Student: The target is a nitroreductase from Actinomycetota: MAYLKPPPLTRHVANPLAMRLGGRGVATLTVTGRRTGRPRKVPVIPVDIGEKHYLVSPYGESDWVRNLRAAGRGALSRKGHAENFNASEVPPEQREAIIARYRAVAGHSVDRCFAQMPAPADHPVFQVVRAGQTT

The starting minibinder is: SEEELEEIAELAILLEGIAPGILMYKMRMDAEGDGEQEDEEVELAVKIINSLWRIRDYLVRNFLLKSQ

Structure prediction before any mutation:
């Protein structure tokens, strides 16, 4: 009797997961609340293209987007290290490559947001630049 | 054993998927704007997400890749 053993699950998952090893992970964004003046925190996945650093909003005009737009600056913290930054909004015509990198890093979890709002104009993107000493 | 490695692979898949689910939940709460999120909850969520992904990476490096 011939028997064909199905491939082990370990072979189907090890290589795709290995390609994700050493990712940057999630950071905490802190930005001044535009209405309260108090710091507000939200988790984000920072994205890098070359030496440039970006934040992308999968949900569009969210609270952190409005706060960051108003403040023009904030802080990113990860692994206990906080860095202040200045932010500038990326024009819609320049967002496509940044959004593509963001989706690759964030994975399937953001796919619904981009399927529901496919236009880059609906997804604010900020370039963030270190704002000097974090002491 | 092969059975233990299959269980470890299943756990790595779950960790891969659960952590971004927590992230998207916290981001959605911020986007909807009505619920104020406590700063401590956000910091805890970030720590949990990154820890889950570090555990996934550990399982991949030490068990799943080495079994090949």
């Amino acid at each position: 009797m011939a028997y064909l053993k199905p491939p082990p699950l370990t072979r189907h998952v090890a290589n795709p997961l290995a390609m994700r090893l050493g990712g940057r992970g999630v950071a905490t964004l802190t930005v001044t609340g535009r209405r309260t003046g108090r710091p507000r925190k939200v988790p984000v996945i920072p994205v890098d293209i070359g030496e440039k650093h970006y934040l992308v909003s999968p949900y569009g005009e969210s609270d952190w987007v409005r706060n960051l737009r108003a403040a023009g600056r904030g802080a990113l913290s990860r692994k206990g290290h906080a860095e202040n930054f200045n932010a500038s909004e990326v024009p819609p015509e320049q967002r496509e490559a940044i959004i593509a990198r963001y989706r690759a890093v964030a994975g399937h979890s953001v796919d619904r947001c981009f399927a529901q709002m496919p236009a880059p104009a609906d997804h604010p993107v900020f370039q963030v630049v270190r704002a000097g000493q974090t002491t | 054993s092969e059975e233990e490695l299959e269980e470890i692979a299943e756990l790595a898949i779950l960790l891969e998927g659960i952590a971004p689910g927590i992230l998207m939940y916290k981001m959605r709460m911020d986007a909807e704007g009505d619920g104020e999120q406590e700063d401590e909850e956000v910091e805890l969520a970030v720590k949990i997400i990154n820890s889950l992904w570090r555990i996934r990476d550990y399982l991949v490096r030490n068990f799943l890749l080495k079994s090949q």

Tutor: The structures here are computed rather than measured, so every effect on binding is a prediction.

Student: What happens when we change the binder's Asp39 to Tyr?

Tutor: Predicted binding is about the same. In the binder's second helix, Asp39 rests against target Lys41. Tyrosine keeps that contact and reaches target Pro39, hydrogen bonding to its backbone, but this brings no clear benefit. The starting design remains the incumbent, our best so far.

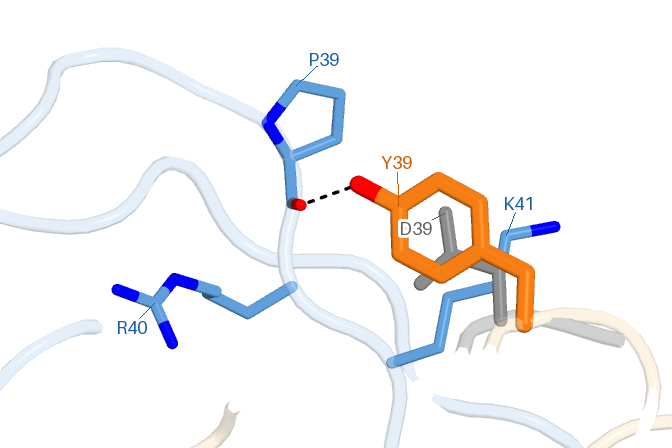
Binder Asp39 to Tyr beside target Pro39, Arg40 and Lys41, with the old side chain gray, the new one orange and target residues blue. Throughout, dashed lines are the polar contacts of just the one model drawn; the text goes by what most predictions agree on, which may be fewer bonds.

Student: And Met27 to Phe, in the binder's first helix?

Tutor: The modelled interaction is about as strong as before, so methionine stays. The ring meets target Pro43 instead of Pro58 and Tyr59, while binder Leu23 loses target Pro43 and Ile45. Gains elsewhere, including a salt bridge from binder Glu36 to target Arg38, may compensate.

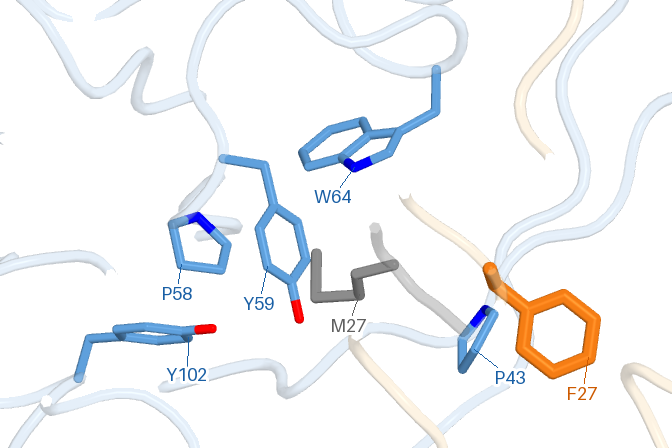
Binder Met27 to Phe, with target Pro43, Pro58 and Tyr59.

Student: What about Met24 to Leu, in the same helix?

Tutor: Predicted binding hardly changes, and the incumbent stands. Leucine loses a backbone hydrogen bond to target Tyr59 but still touches target Pro58, Tyr59, Ser109 and Val110, suggesting that either hydrophobic side chain can cover this patch.

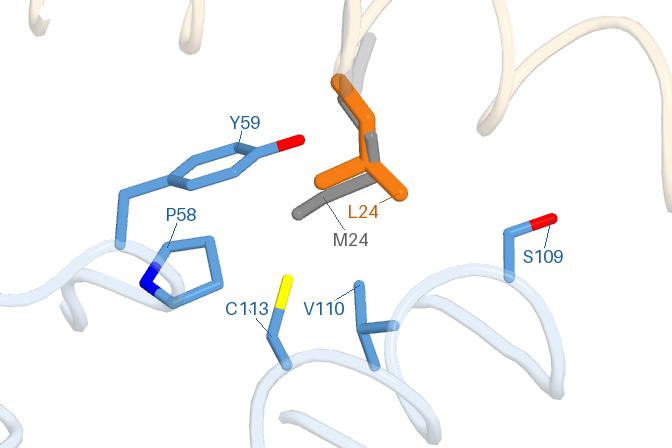
Binder Met24 to Leu, with target Pro58, Tyr59, Ser109 and Val110.

Student: How does Asp39 to Ala fare?

Tutor: This mutant is predicted to bind more tightly and becomes the incumbent. Alanine still touches target Lys41, while binder Gly35 gains a backbone hydrogen bond to target Arg40 and binder Val46 meets target Thr28. A small neutral residue may let this region settle. Removing the charge seems insufficient alone, since tyrosine does that too.

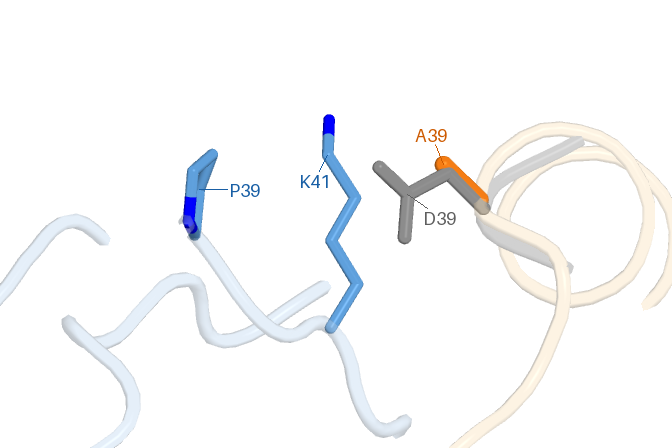
Binder Asp39 to Ala, with target Pro39 and Lys41.

Student: What does Asp34 to Asn do in the binder's loop?

Tutor: It leaves predicted binding much the same and is not kept. Binder residues 34 and 35 lose their backbone hydrogen bonds to target Arg40, which binder Glu36 now touches. Those loop bonds therefore look dispensable or replaceable.

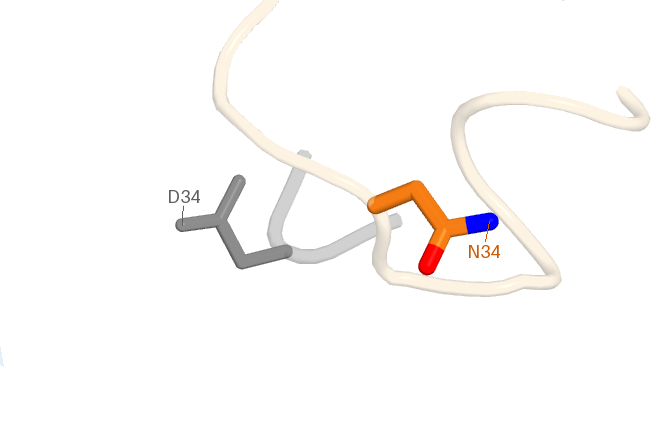
Binder Asp34 to Asn, with the old binder laid onto the new pose.

Student: And Ile49 to Trp, in the second helix?

Tutor: Predicted binding is far weaker, so isoleucine stays. It lies against target Val26, where a bulky indole may not fit. The mutant has no reliable modelled placement, however, so crowding is only an inference.

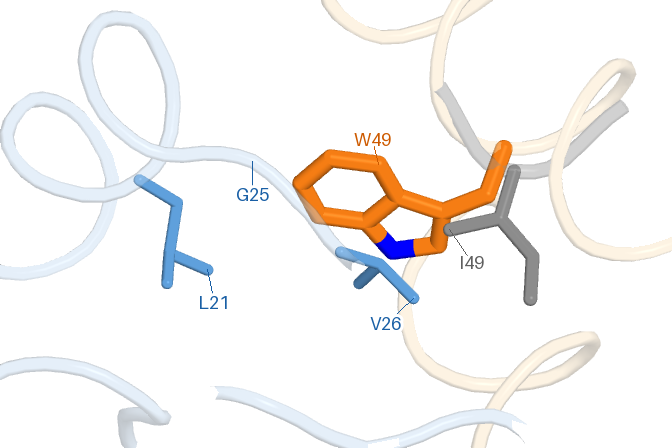
Binder Ile49 to Trp, with target Leu21, Gly25 and Val26.

Student: What about Ala9 to Tyr, early in the first helix?

Tutor: The modelled interaction gets weaker, and the mutation is dropped. Alanine sits against target Leu9 and Thr10, whereas tyrosine reaches target Leu17. Target Leu9 also loses its contact with binder Ile13 and its backbone hydrogen bond with binder Glu6. The larger ring seems to disturb the local fit.

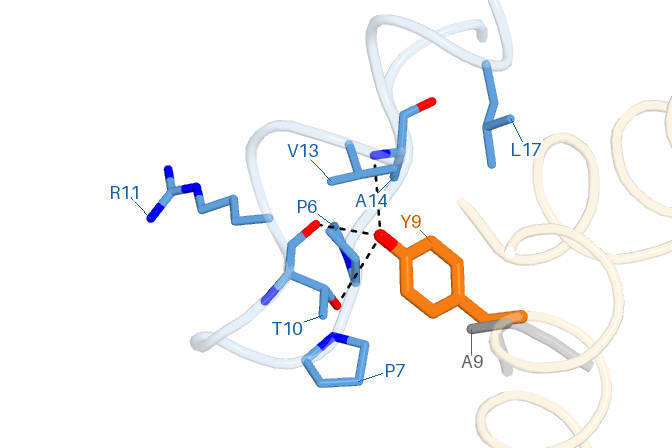
Binder Ala9 to Tyr, with target Thr10, Val13 and Leu17.

Student: How does Arg28 to Thr compare?

Tutor: Predicted binding is essentially level, so arginine stays. Both residues touch target Tyr59 from the first helix. Other contacts shuffle, perhaps cancelling out: binder Met24 gains target Pro43, for instance, as binder Leu23 loses it.

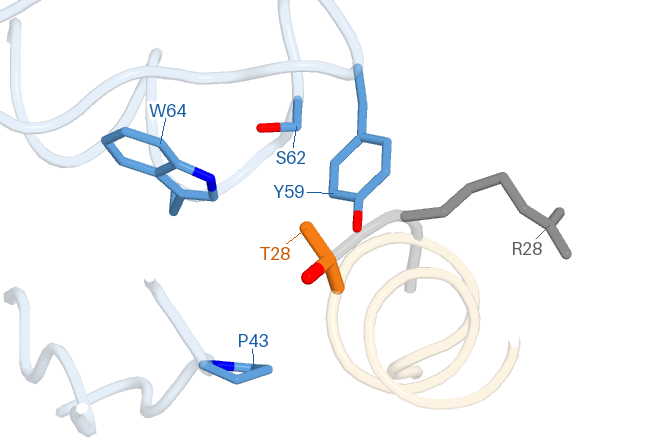
Binder Arg28 to Thr near target Pro43, Tyr59 and Trp64, with the old binder laid onto the new pose.

Student: What follows from Asp57 to Pro?

Tutor: The mutant is predicted to bind more weakly and is set aside. Aspartate touches target Leu21 from the second helix. Proline lacks the backbone amide hydrogen that helices rely on and may distort this one, though the mutant's placement is too uncertain to read contacts from.

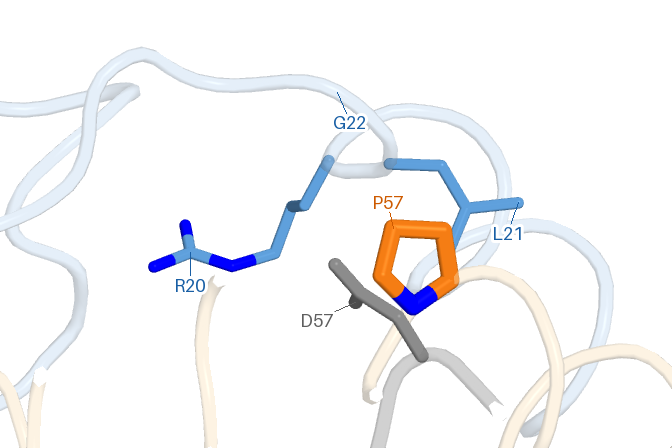
Binder Asp57 to Pro near target Arg20, Leu21 and Gly22, with the mutant laid onto the earlier pose.

Student: And Ala39 to Asn?

Tutor: Predicted binding is stronger, making this the incumbent. Asparagine keeps the contact with target Lys41 and hydrogen bonds to the backbone of target Pro39 and Lys41, although binder Val46 loses target Thr28. A compact neutral amide can both donate and accept hydrogen bonds, which probably suits this exposed backbone.

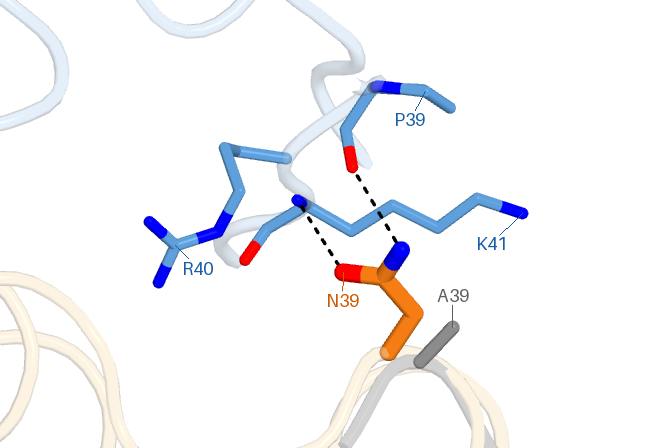
Binder Ala39 to Asn, with target Pro39, Arg40 and Lys41.

Student: What does Met24 to Gln do?

Tutor: The modelled interaction holds roughly steady, and methionine stays. Glutamine gives up packing against target Pro58, Tyr59 and Val110, but hydrogen bonds to the backbone of target His108 and Ser109, while its own backbone bonds to Tyr59. Polar contacts apparently make up for hydrophobic ones.

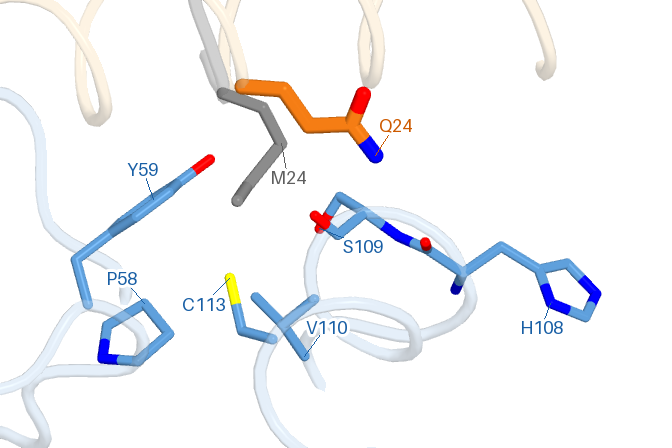
Binder Met24 to Gln, with target Tyr59, His108, Ser109 and Val110.

Student: What about Arg28 to Val together with Leu64 to Tyr?

Tutor: Predicted binding is weaker, so neither is kept. Valine still meets target Tyr59. Late in the second helix, leucine grazes target Thr10, Val13 and Ala14, while tyrosine grazes only Thr10. The binder shifts, its Glu6 losing target Leu9 and its Glu16 losing target Leu17. Either mutation could be responsible.

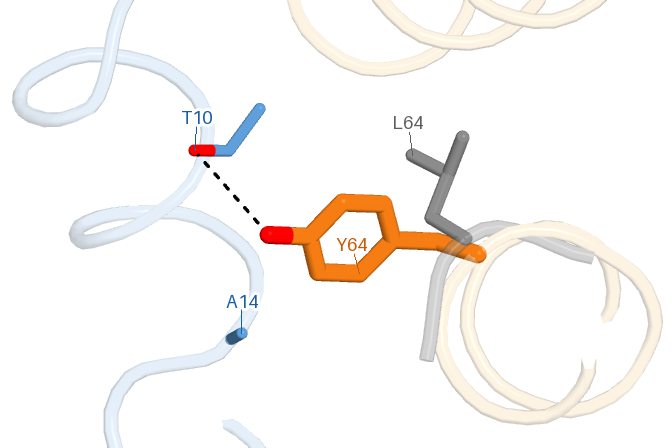
Binder Leu64 to Tyr near target Thr10 and Ala14, with the old binder laid onto the new pose.

Student: And Val42 to Gln with Asp57 to Leu?

Tutor: This mutant is predicted to bind far more weakly, and the incumbent stands. In the second helix, binder Val42 normally meets target Lys41 and Val42, and binder Asp57 meets target Leu21. Putting a longer, polar residue in valine's place may be costly, but the mutant cannot be placed confidently and the effects cannot be separated.

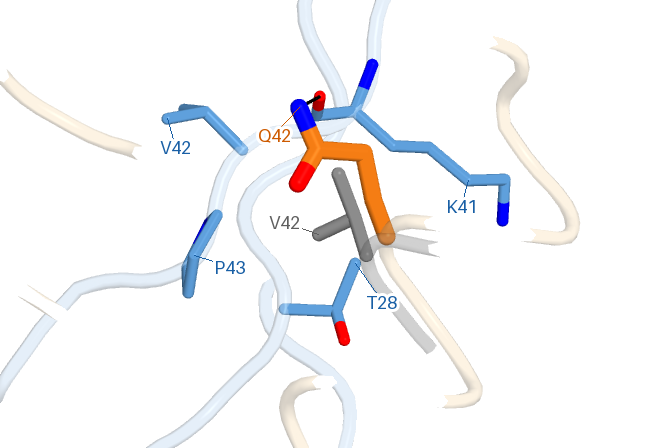
Binder Val42 to Gln, with target Thr28, Lys41, Val42 and Pro43.

Student: How does Trp53 to Tyr fare?

Tutor: The modelled interaction gets stronger, and tyrosine joins the incumbent. From the second helix, tryptophan lies against target Gly25 and Val26, whereas tyrosine lies against target Arg24. Aromatic rings often pair well with arginine, and the smaller ring may fit this target loop better.

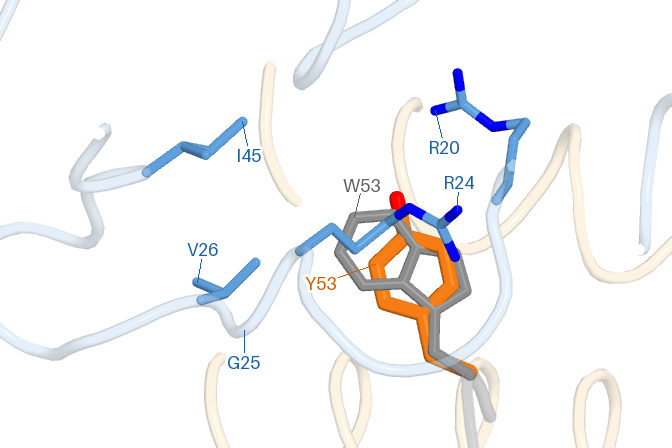
Binder Trp53 to Tyr, with target Arg24, Gly25 and Val26.

Student: What happens with Asn39 to Asp?

Tutor: Predicted binding is weaker, so asparagine stays. Aspartate still touches target Lys41 but loses the hydrogen bonds to the backbone of target Pro39 and Lys41. The side chains are nearly the same shape, so the comparison points to the value of a neutral hydrogen bond donor.

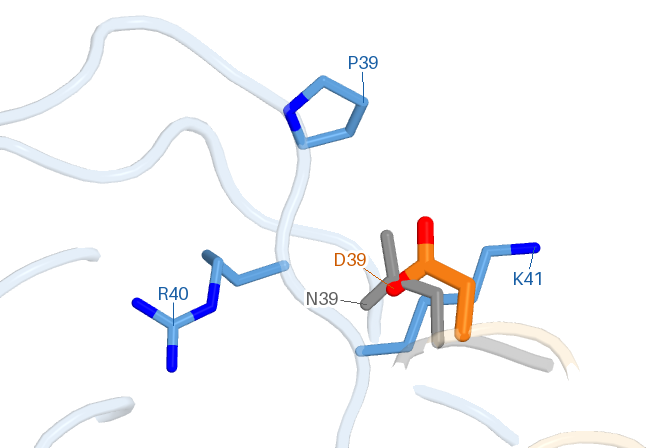
Binder Asn39 to Asp, with target Pro39, Arg40 and Lys41.

Student: And Met24 to Pro?

Tutor: The modelled interaction gets much weaker, and proline is rejected. It keeps target Tyr59 but loses Ser109 and Val110, while binder Asp30 loses target Val42 and Trp64. Since leucine and glutamine are tolerated here, distortion of the first helix is a plausible cause.

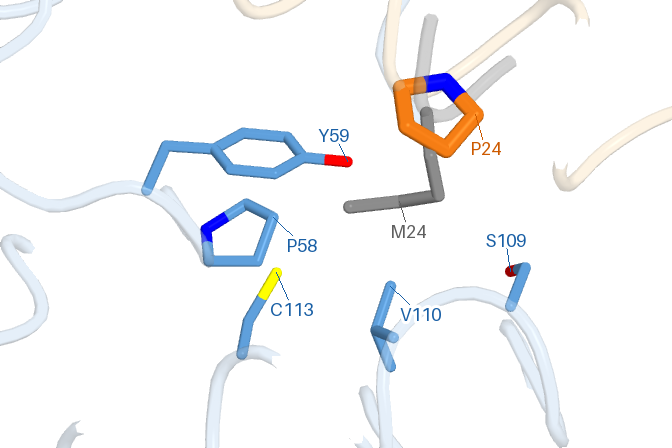
Binder Met24 to Pro, with target Tyr59, Ser109 and Val110.

Student: What about Arg28 to Ile?

Tutor: Predicted binding is far weaker, so arginine remains. Isoleucine still touches target Tyr59, though distant binder Gln68 loses target Thr10 and Ala14. The contacts do not explain so large a drop. Nor does branching near the backbone alone, since threonine shares it and is tolerated.

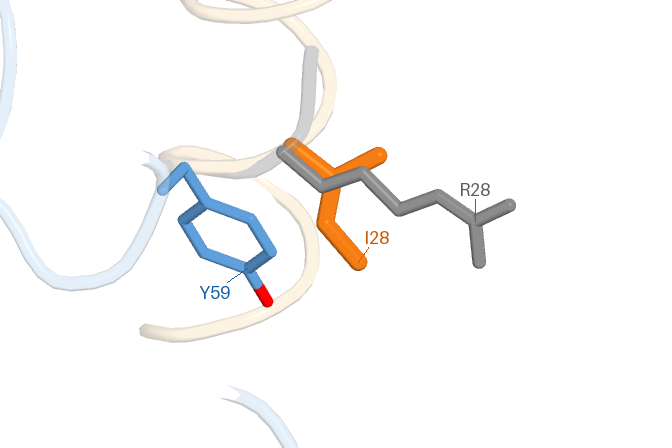
Binder Arg28 to Ile, with target Tyr59.

Student: How do Glu4 to Lys and Pro20 to Asp fare together?

Tutor: The mutant is predicted to bind more tightly and becomes the incumbent. Both sit in the first helix, where position 4 has no lasting target contact either way. Proline only brushes target Ser109, while aspartate rests against it and forms a salt bridge with target Arg24. Binder Glu16 also pairs with Arg24, although some contacts with target Pro8, Leu9 and Thr10 go. Charge pairing and removing a helical proline may help, but neither mutation is tested alone.

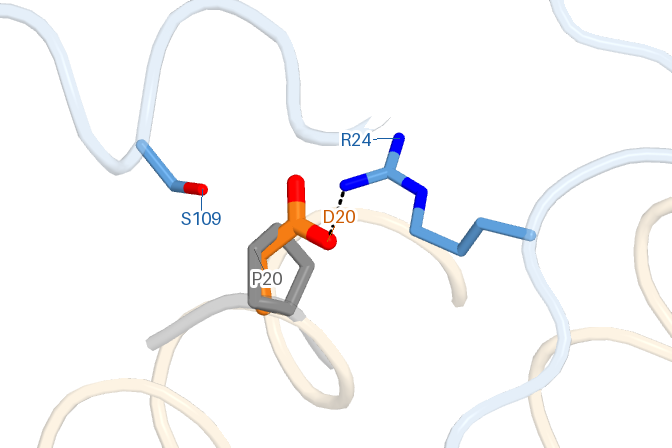
Binder Pro20 to Asp, with target Arg24 and Ser109.

Student: And Val42 to Ser?

Tutor: The modelled interaction gets weaker, so valine stays. Serine keeps target Lys41 and hydrogen bonds to its backbone, but loses target Val42. The new bond apparently cannot replace that hydrophobic contact.

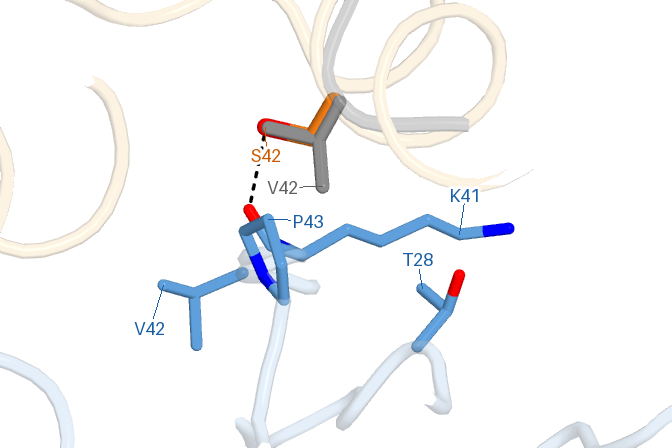
Binder Val42 to Ser, with target Thr28, Lys41, Val42 and Pro43.

Student: Which design is best overall?

Tutor: The incumbent carrying Glu4 to Lys, Pro20 to Asp, Asp39 to Asn and Trp53 to Tyr. It is predicted to bind far more tightly than the start, with a confidently modelled interface.

Its sequence is: SEEKLEEIAELAILLEGIADGILMYKMRMDAEGDGEQENEEVELAVKIINSLYRIRDYLVRNFLLKSQ

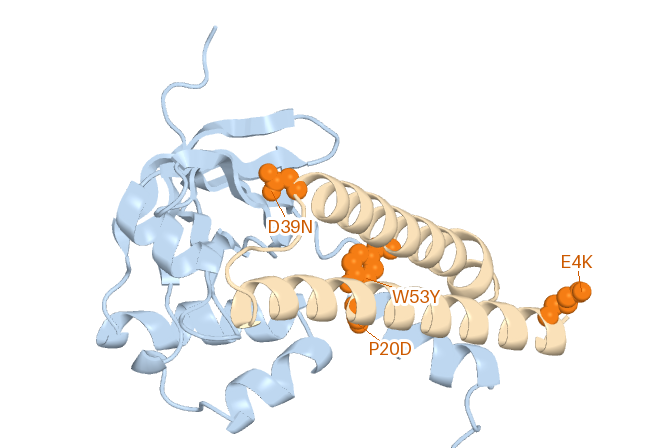
The final complex, with the target pale blue, the binder pale orange and side chains that differ from the start as orange spheres.

Student: So what does this target want from a binder?

Tutor: The predictions favor two helices with a largely hydrophobic contact face. On the first, binder Leu23, Met24 and Met27 cover the target around Pro43, Tyr59 and Val110, while binder Asp30 hydrogen bonds to the backbone of target Asp63 and Trp64. On the second, binder Val42, Val46 and Ile49 cover target Val42, Pro43 and Val26, binder Asn50 bonds to the backbone of target Val26, and binder Val60 meets target Leu17, Ala18 and Leu21. Several of these positions are never varied, so their importance is inferred from contacts.

Among the binder positions tested, the predictions favor a compact neutral amide at 39, tyrosine over tryptophan at 53, and modest hydrophobic side chains at 42 and 49. They also favor aspartate at 20, facing target Arg24, at least alongside lysine at 4. Position 24 accepts leucine or glutamine, and 27 accepts phenylalanine. They disfavor proline at 24 or 57, large rings at 9 or 49, serine at 42 and isoleucine at 28.